A binder for this PPC domain-containing protein has to cover a chemically mixed surface. The site combines an exposed phenylalanine, loops rich in glycine and alanine that offer backbone groups more than side chains, and charges of both signs. The problem is to bury the nonpolar parts without leaving the polar ones short of partners.

Target sequence: MEYRRFGNKIIVRLDKGDEIITSIKRLCQEQKVFLGTVTGLGAIGHAVIGLFASGTKQYHSQERTGDMEIASLVGNISQMNGEVYLHVHATLTDATYQAFGGHLSSAVISCTGELVVEVIEGAIARAFNEEIGLNLIKFS

Starting design, a 73-residue minibinder: SYEEEIAFYQELIAQAQRAIAKFQQKVIEAEEKGQSKKAREEKKYAEGMVETNKIYIQLLQRLINRTQAKINQ

Modelled complex:
Amino acid sequence: MEYRRFGNKIIVRLDKGDEIITSIKRLCQEQKVFLGTVTGLGAIGHAVIGLFASGTKQYHSQERTGDMEIASLVGNISQMNGEVYLHVHATLTDATYQAFGGHLSSAVISCTGELVVEVIEGAIARAFNEEIGLNLIKFS
Amino acid sequence: SYEEEIAFYQELIAQAQRAIAKFQQKVIEAEEKGQSKKAREEKKYAEGMVETNKIYIQLLQRLINRTQAKINQ
């Protein structure tokens, strides 16, 4: 992974073998990103996509392998209990150009990934909500 | 209200201070494991998290000051 900061924006190149979620977390720690957004695109060979079932409060995960394109990657960056909290979704396409996606738990770059991180000056929190079963954004 | 916003940032400072204490203890624990590559990496990570949370507190203090200035207008 290589990156460069331009004011409140960070341009990122992910390299073959880089795992997207851990790479973003590392970047946020190194660049002191406490609140922000991430967008991106690229080519991956492996992904774990999740869906939260609201009725059972369980994540259902699916592993996908093979050549895939990231048609969109969007997420936000916040803090929870002194650590970076990433919430990232992706739309992926496979060799048949079928689109699928959801919550991105992990993805491994097969060729290159290109991200933009936007730094927001401010603070929000994340707090587990028992009724919903998720770590919700907290403004106060 | 601006006062509620300040109280929120003060709560986040308290959370970051607790995280600093947690990671400072993890530095001690990593030092007790000796000089293996794994122990050195754990120590480096925990030290980084202490530094990161100190910087976060500085940001939160700046946000409090900015919000206080709006009250004083």

The binder meets the site with helices 1 and 2. Each variant makes one replacement in the working design, the best so far, and is compared with it. All structures are predicted, and the effect of each replacement is inferred from the prediction rather than measured.

## Variant 1: F8H

F8, in binder helix 1, rests against target I124, A125, F139 and S140. With histidine in its place, the modelled interaction is about as strong as before, and the working design keeps F8.

H8 stays against F139 and S140 and hydrogen bonds to the backbone of target K138, but leaves I124 and A125. Elsewhere, binder Y56 reaches target A123, and binder Y45 loses its hydrogen bond to target E83. The polar ring may recover in hydrogen bonding what it gives up in packing.

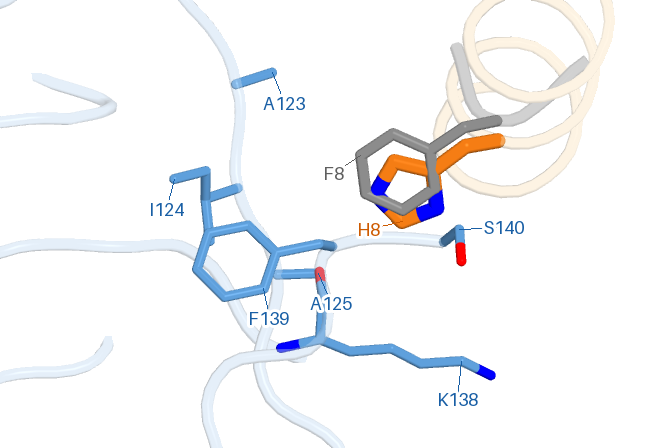
F8H near target I124, A125, K138, F139 and S140, with the old side chain gray, the new one orange and target residues blue. Each close-up shows one of several predicted models, with close polar atoms joined by dashes; the text follows the consensus of the predictions, so the two can differ.

## Variant 2: Y45H

The hydroxyl of Y45, in binder helix 2, hydrogen bonds to target E83. Histidine here makes the modelled interaction stronger, and Y45H enters the working design.

H45 has no steady contact with the target, so the contacts do not explain the gain. One possibility is that an exposed glutamate is served just as well by water, while the larger tyrosine hinders the fit.

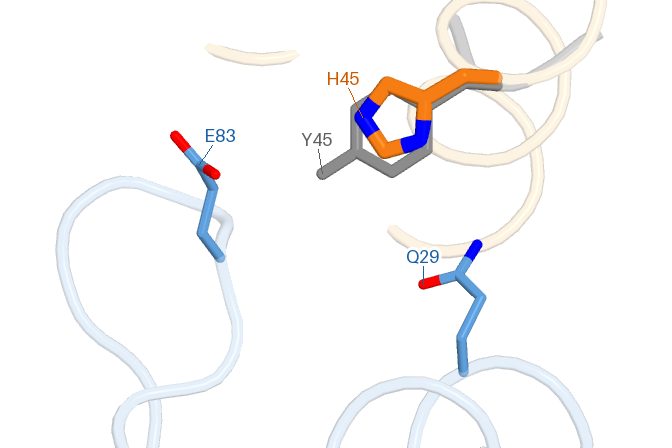
Y45H with target Q29 and E83.

## Variant 3: L63I

L63, late in binder helix 2, lies against target G122. The modelled interaction weakens when it becomes isoleucine, so leucine stays.

I63 still touches G122, and binder Y56 picks up target A123, but the salt bridge from binder R66 to target E121 is gone. Isoleucine branches closer to the backbone and is less suited to a helix, which may shift how this end sits on the target loop.

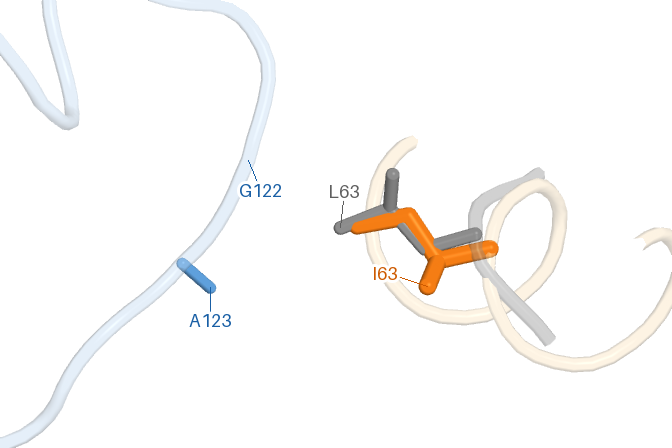
L63I with target G122 and A123.

## Variant 4: Y9T

Y9, in binder helix 1, only grazes target A123. Replacing it with threonine leaves the modelled interaction much weaker, and the variant is dropped.

T9 makes no steady target contact, but losing so faint a touch hardly accounts for the result. The tyrosine may support the binder's own helix packing, or threonine may unsettle the helix beside F8.

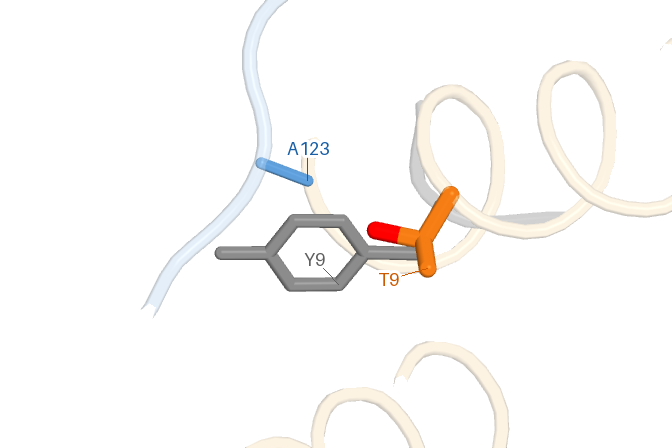
Y9T with target A123.

## Variant 5: I55E

In helix 2, binder I55 leans on target K32 and F34. Glutamate produces no clear change in the modelled interaction, and the working design remains as it is.

E55 keeps the contact with K32 and loses F34, while binder E51 forms a salt bridge with K32. That charge pair may offset the lost packing, or the packing may contribute little.

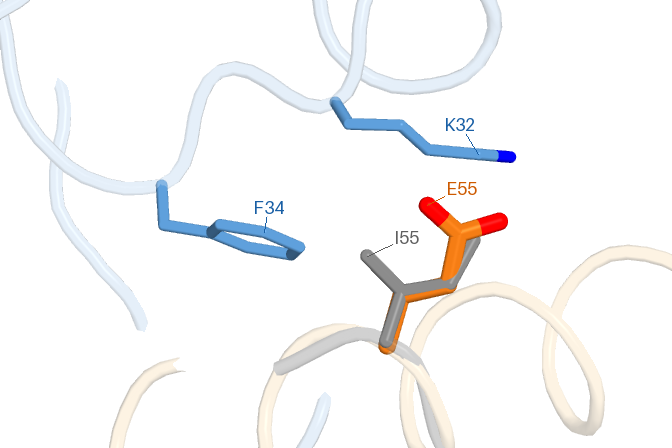
I55E with target K32 and F34.

## Variant 6: T52Y

In the working design, T52 of binder helix 2 hydrogen bonds to target Q29 and K32 and packs against both, as well as F34. Tyrosine gives a stronger modelled interaction, and T52Y is carried forward alongside Y45H.

Y52 still packs against those residues, extends to target V84 and hydrogen bonds to the backbone of target V33. The threonine's hydrogen bonds disappear, as does one from the binder's G48 backbone to Q29, which binder M49 now touches. The ring probably fills space that threonine leaves empty, with its hydroxyl finding a backbone partner that is less mobile than a surface side chain.

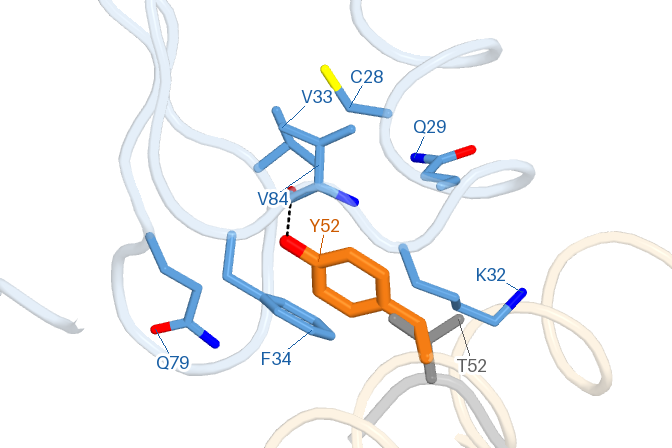
T52Y among target Q29, K32, V33, F34 and V84.

## Variant 7: I55T

Binder I55, still against target K32 and F34, now becomes threonine. The modelled interaction holds steady, and isoleucine is retained.

T55 touches the same residues, while binder Y52 adds target Q79 and binder Y56 adds target A123. A smaller, partly polar side chain seems sufficient here.

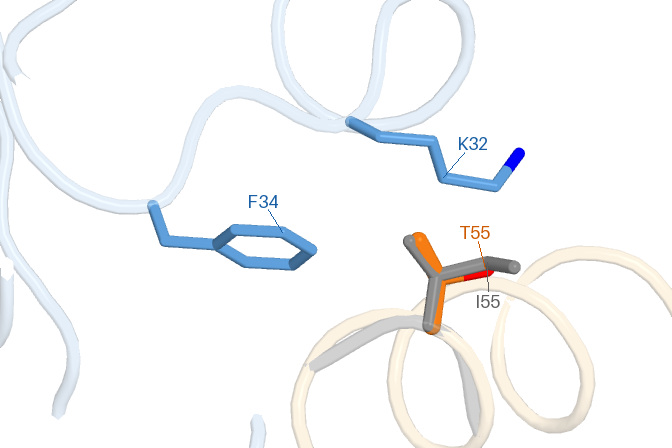
I55T with target K32 and F34.

## Variant 8: Y52L

Binder Y52 contacts target Q29, K32, F34 and V84 and hydrogen bonds to the V33 backbone. With leucine, the modelled interaction gets weaker, so the working design keeps tyrosine.

L52 retains Q29, K32 and F34 but neither reaches V84 nor bonds to V33, and binder M49 loses target Q29. Both threonine and leucine thus fall short of tyrosine, suggesting that its reach and hydroxyl matter, although these variants do not separate the two.

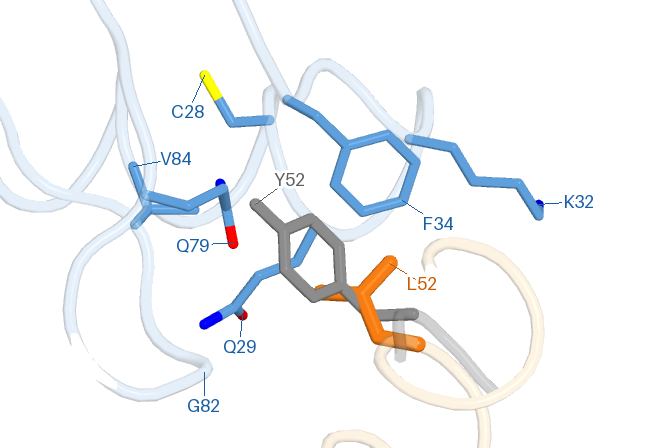
Y52L among target Q29, K32, F34 and V84.

## Variant 9: I55E

Glutamate again replaces binder I55 beside target K32 and F34, this time with Y52 present. Once more the modelled interaction is essentially unchanged, and the replacement is not adopted.

E55 now touches both K32 and F34, presumably through the nonpolar part of its side chain. Binder Y52 gains target Q79, and binder Y56 gains target A123. E55 forms no salt bridge with K32 in either background, a reminder that neighboring opposite charges need not pair.

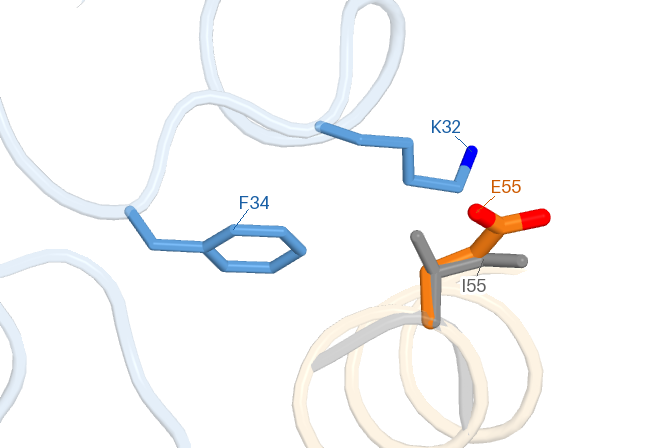
I55E with target K32 and F34.

## Variant 10: L60K

L60, in binder helix 2, just brushes target A123. A weaker modelled interaction follows its replacement with lysine, and L60 stays.

K60 hydrogen bonds to the backbone of target G122 and packs against A123. Binder F8 and Y9 also reach A123, while binder Y52 gains target Q79 but loses its hydrogen bond to the V33 backbone. That loss, or the cost of partly burying a charge beside a nonpolar patch, may outweigh the added contacts.

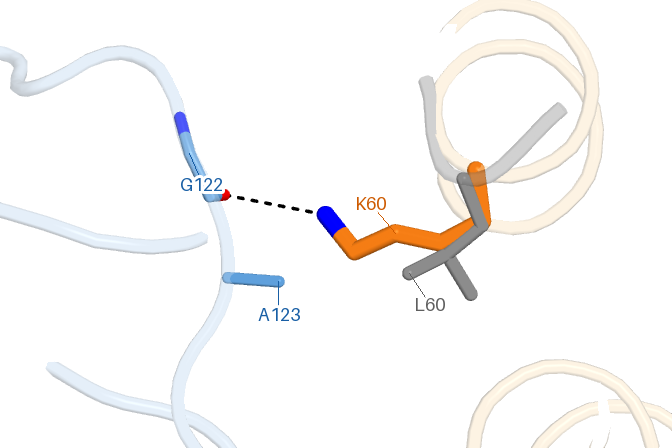
L60K with target G122 and A123.

## Variant 11: N53D

Binder N53, in helix 2, sits against target G82 and hydrogen bonds to its backbone. Aspartate leaves the modelled interaction at about the same strength, and the working design keeps asparagine.

D53, which lacks the amide hydrogen bond donor, makes only faint contact with G82. Helix 1 meanwhile gains contacts, with binder F8, Q15 and A19 meeting target K138, N81 and G82, respectively. These may compensate, or the original hydrogen bond may be worth little.

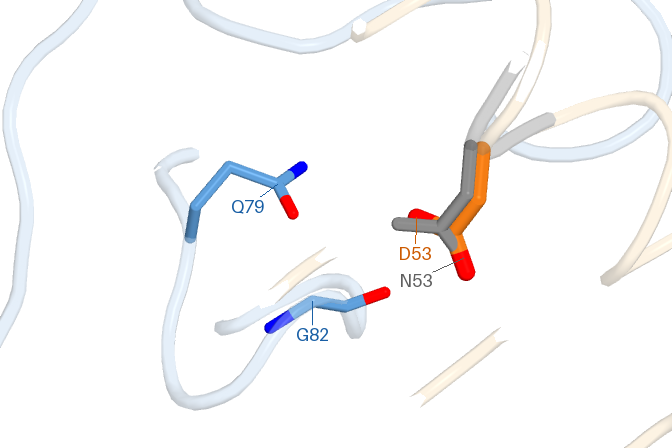
N53D with target Q79 and G82.

## Variant 12: F23D

F23, in binder helix 1, lies against target E83. The modelled interaction is neither clearly stronger nor clearly weaker with aspartate, so F23 remains.

D23 puts a negative charge close to E83, and binder K22 loses its salt bridge to that residue. Elsewhere, binder E5 touches target S140, binder Y52 touches target Q79, and binder N53 hydrogen bonds to Q79. Water may screen the like charges. Together with Y45H, this suggests that pairing with E83 is not a major source of predicted binding strength.

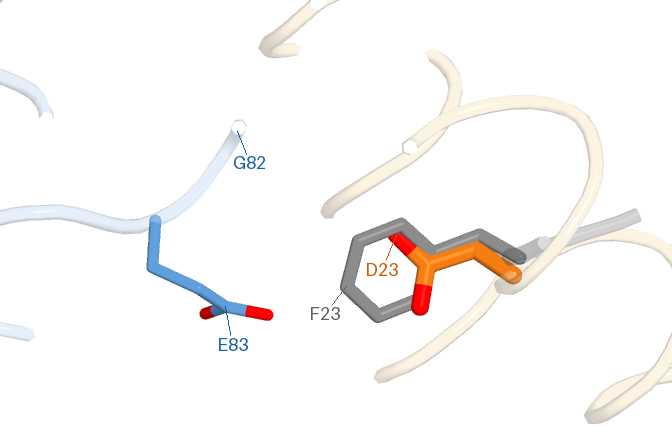
F23D with target G82 and E83.

## Variant 13: E11D

E11, in binder helix 1, has no steady contact with the target. Shortening it to aspartate makes no real difference to the modelled interaction, and the variant is set aside.

D11 also stays clear of the target, as might be expected for a shorter side chain of the same charge. A salt bridge appears between binder R62 and target E121, without evident benefit.

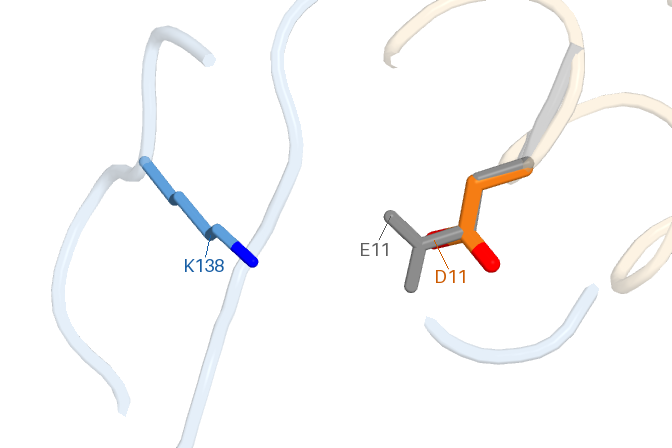
E11D with target K138.

## Variant 14: Y56V

Y56 lies one turn beyond Y52 on binder helix 2 and packs against target F34 and Q79. With valine, the modelled interaction becomes far weaker, and the tyrosine is kept.

V56 touches F34 but not Q79, and binder Y52 and I55 both lose F34. New contacts from binder Y9, A19 and Y52 to target A123, G82 and Q79, respectively, do not make up for this. The large ring probably organizes the packing around F34, and a short, branched side chain cannot fill the same space.

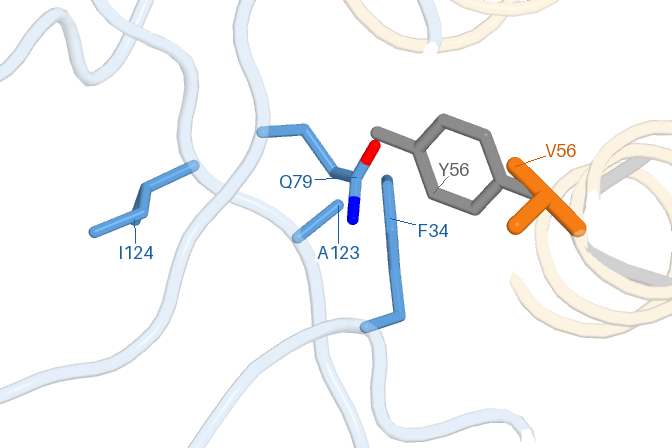
Y56V with target F34, Q79, A123 and I124.

## Variant 15: I55Q

Glutamine takes the place of binder I55 against target K32 and F34. The strength of the modelled interaction hardly moves, and I55 stays.

Q55 touches K32 but not F34, so position 55 appears to be a tolerant edge of the interface. Binder Y52 reaches target Q79 and binder Y56 reaches target A123, but these contacts recur in both unchanged and weaker variants and probably say little about the replacement.

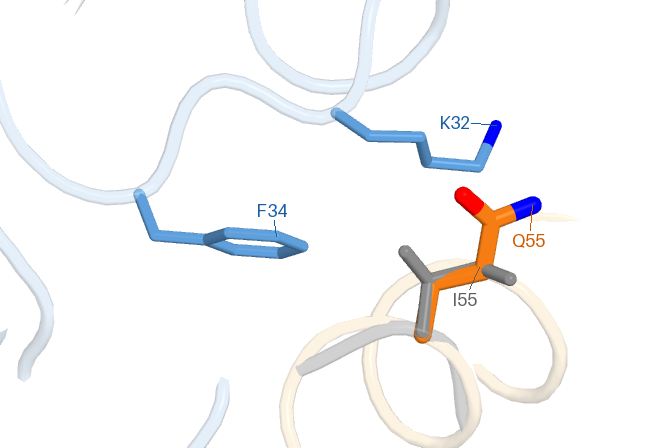
I55Q with target K32 and F34.

## Variant 16: R62K

R62, in binder helix 2, makes only marginal contact with target E121. Lysine gives a comparable modelled interaction, leaving the working design unaltered.

K62 forms a salt bridge with E121, and binder Y52 again touches target Q79. Binder R66 already pairs with E121, so another exposed positive partner probably adds little.

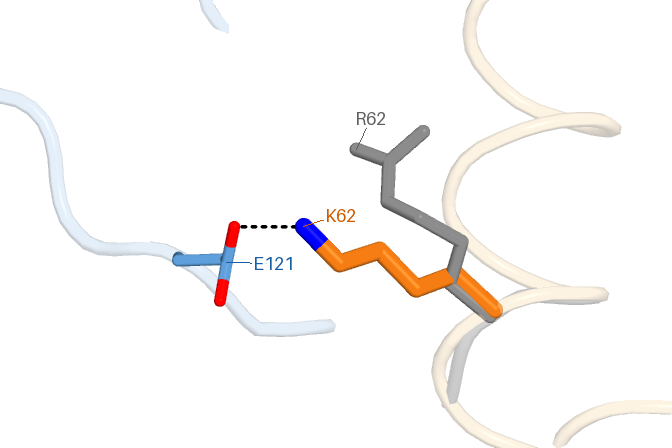
R62K with target E121.

## The final design and what the target favors

The best design overall carries Y45H and T52Y, and its modelled interaction is much stronger than that of the starting design. Its interface is predicted with confidence.

Final sequence: SYEEEIAFYQELIAQAQRAIAKFQQKVIEAEEKGQSKKAREEKKHAEGMVEYNKIYIQLLQRLINRTQAKINQ

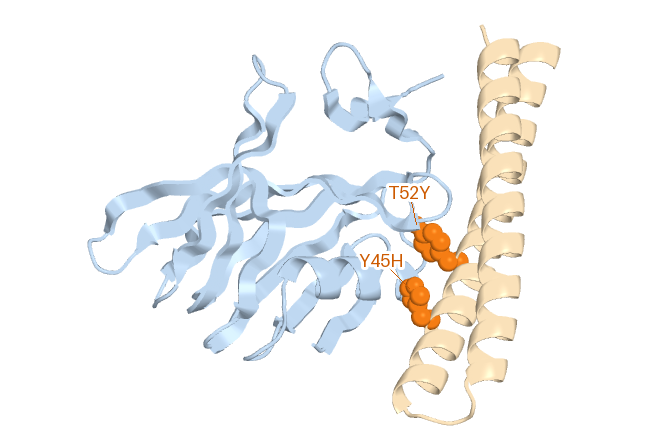
The final complex, with the target pale blue, the binder pale orange and the side chains that differ from the start shown as orange spheres.

The predictions favor large aromatic side chains around target F34. Binder Y52 reaches V84 and the V33 backbone, while binder Y56 spans F34 and Q79, with binder I55 and L59 completing the patch. Toward target E121 to A123, they favor leucine at binder positions 60 and 63, and R66 supplies a salt bridge. On helix 1, Y9 is strongly preferred to threonine despite its slight target contact, and either phenylalanine or histidine at position 8 covers target F139 and S140.

Other positions appear more forgiving. Binder position 55 accepts glutamate, threonine or glutamine, positions 11, 23 and 53 accept aspartate, and position 62 accepts lysine. Position 45 does better with histidine than with a tyrosine bonded to target E83.

The predictions argue against shrinking the binder's tyrosines at 9, 52 and 56, placing lysine at 60 or using isoleucine at 63. They also give little reason to add exposed salt bridges at the edge of this site.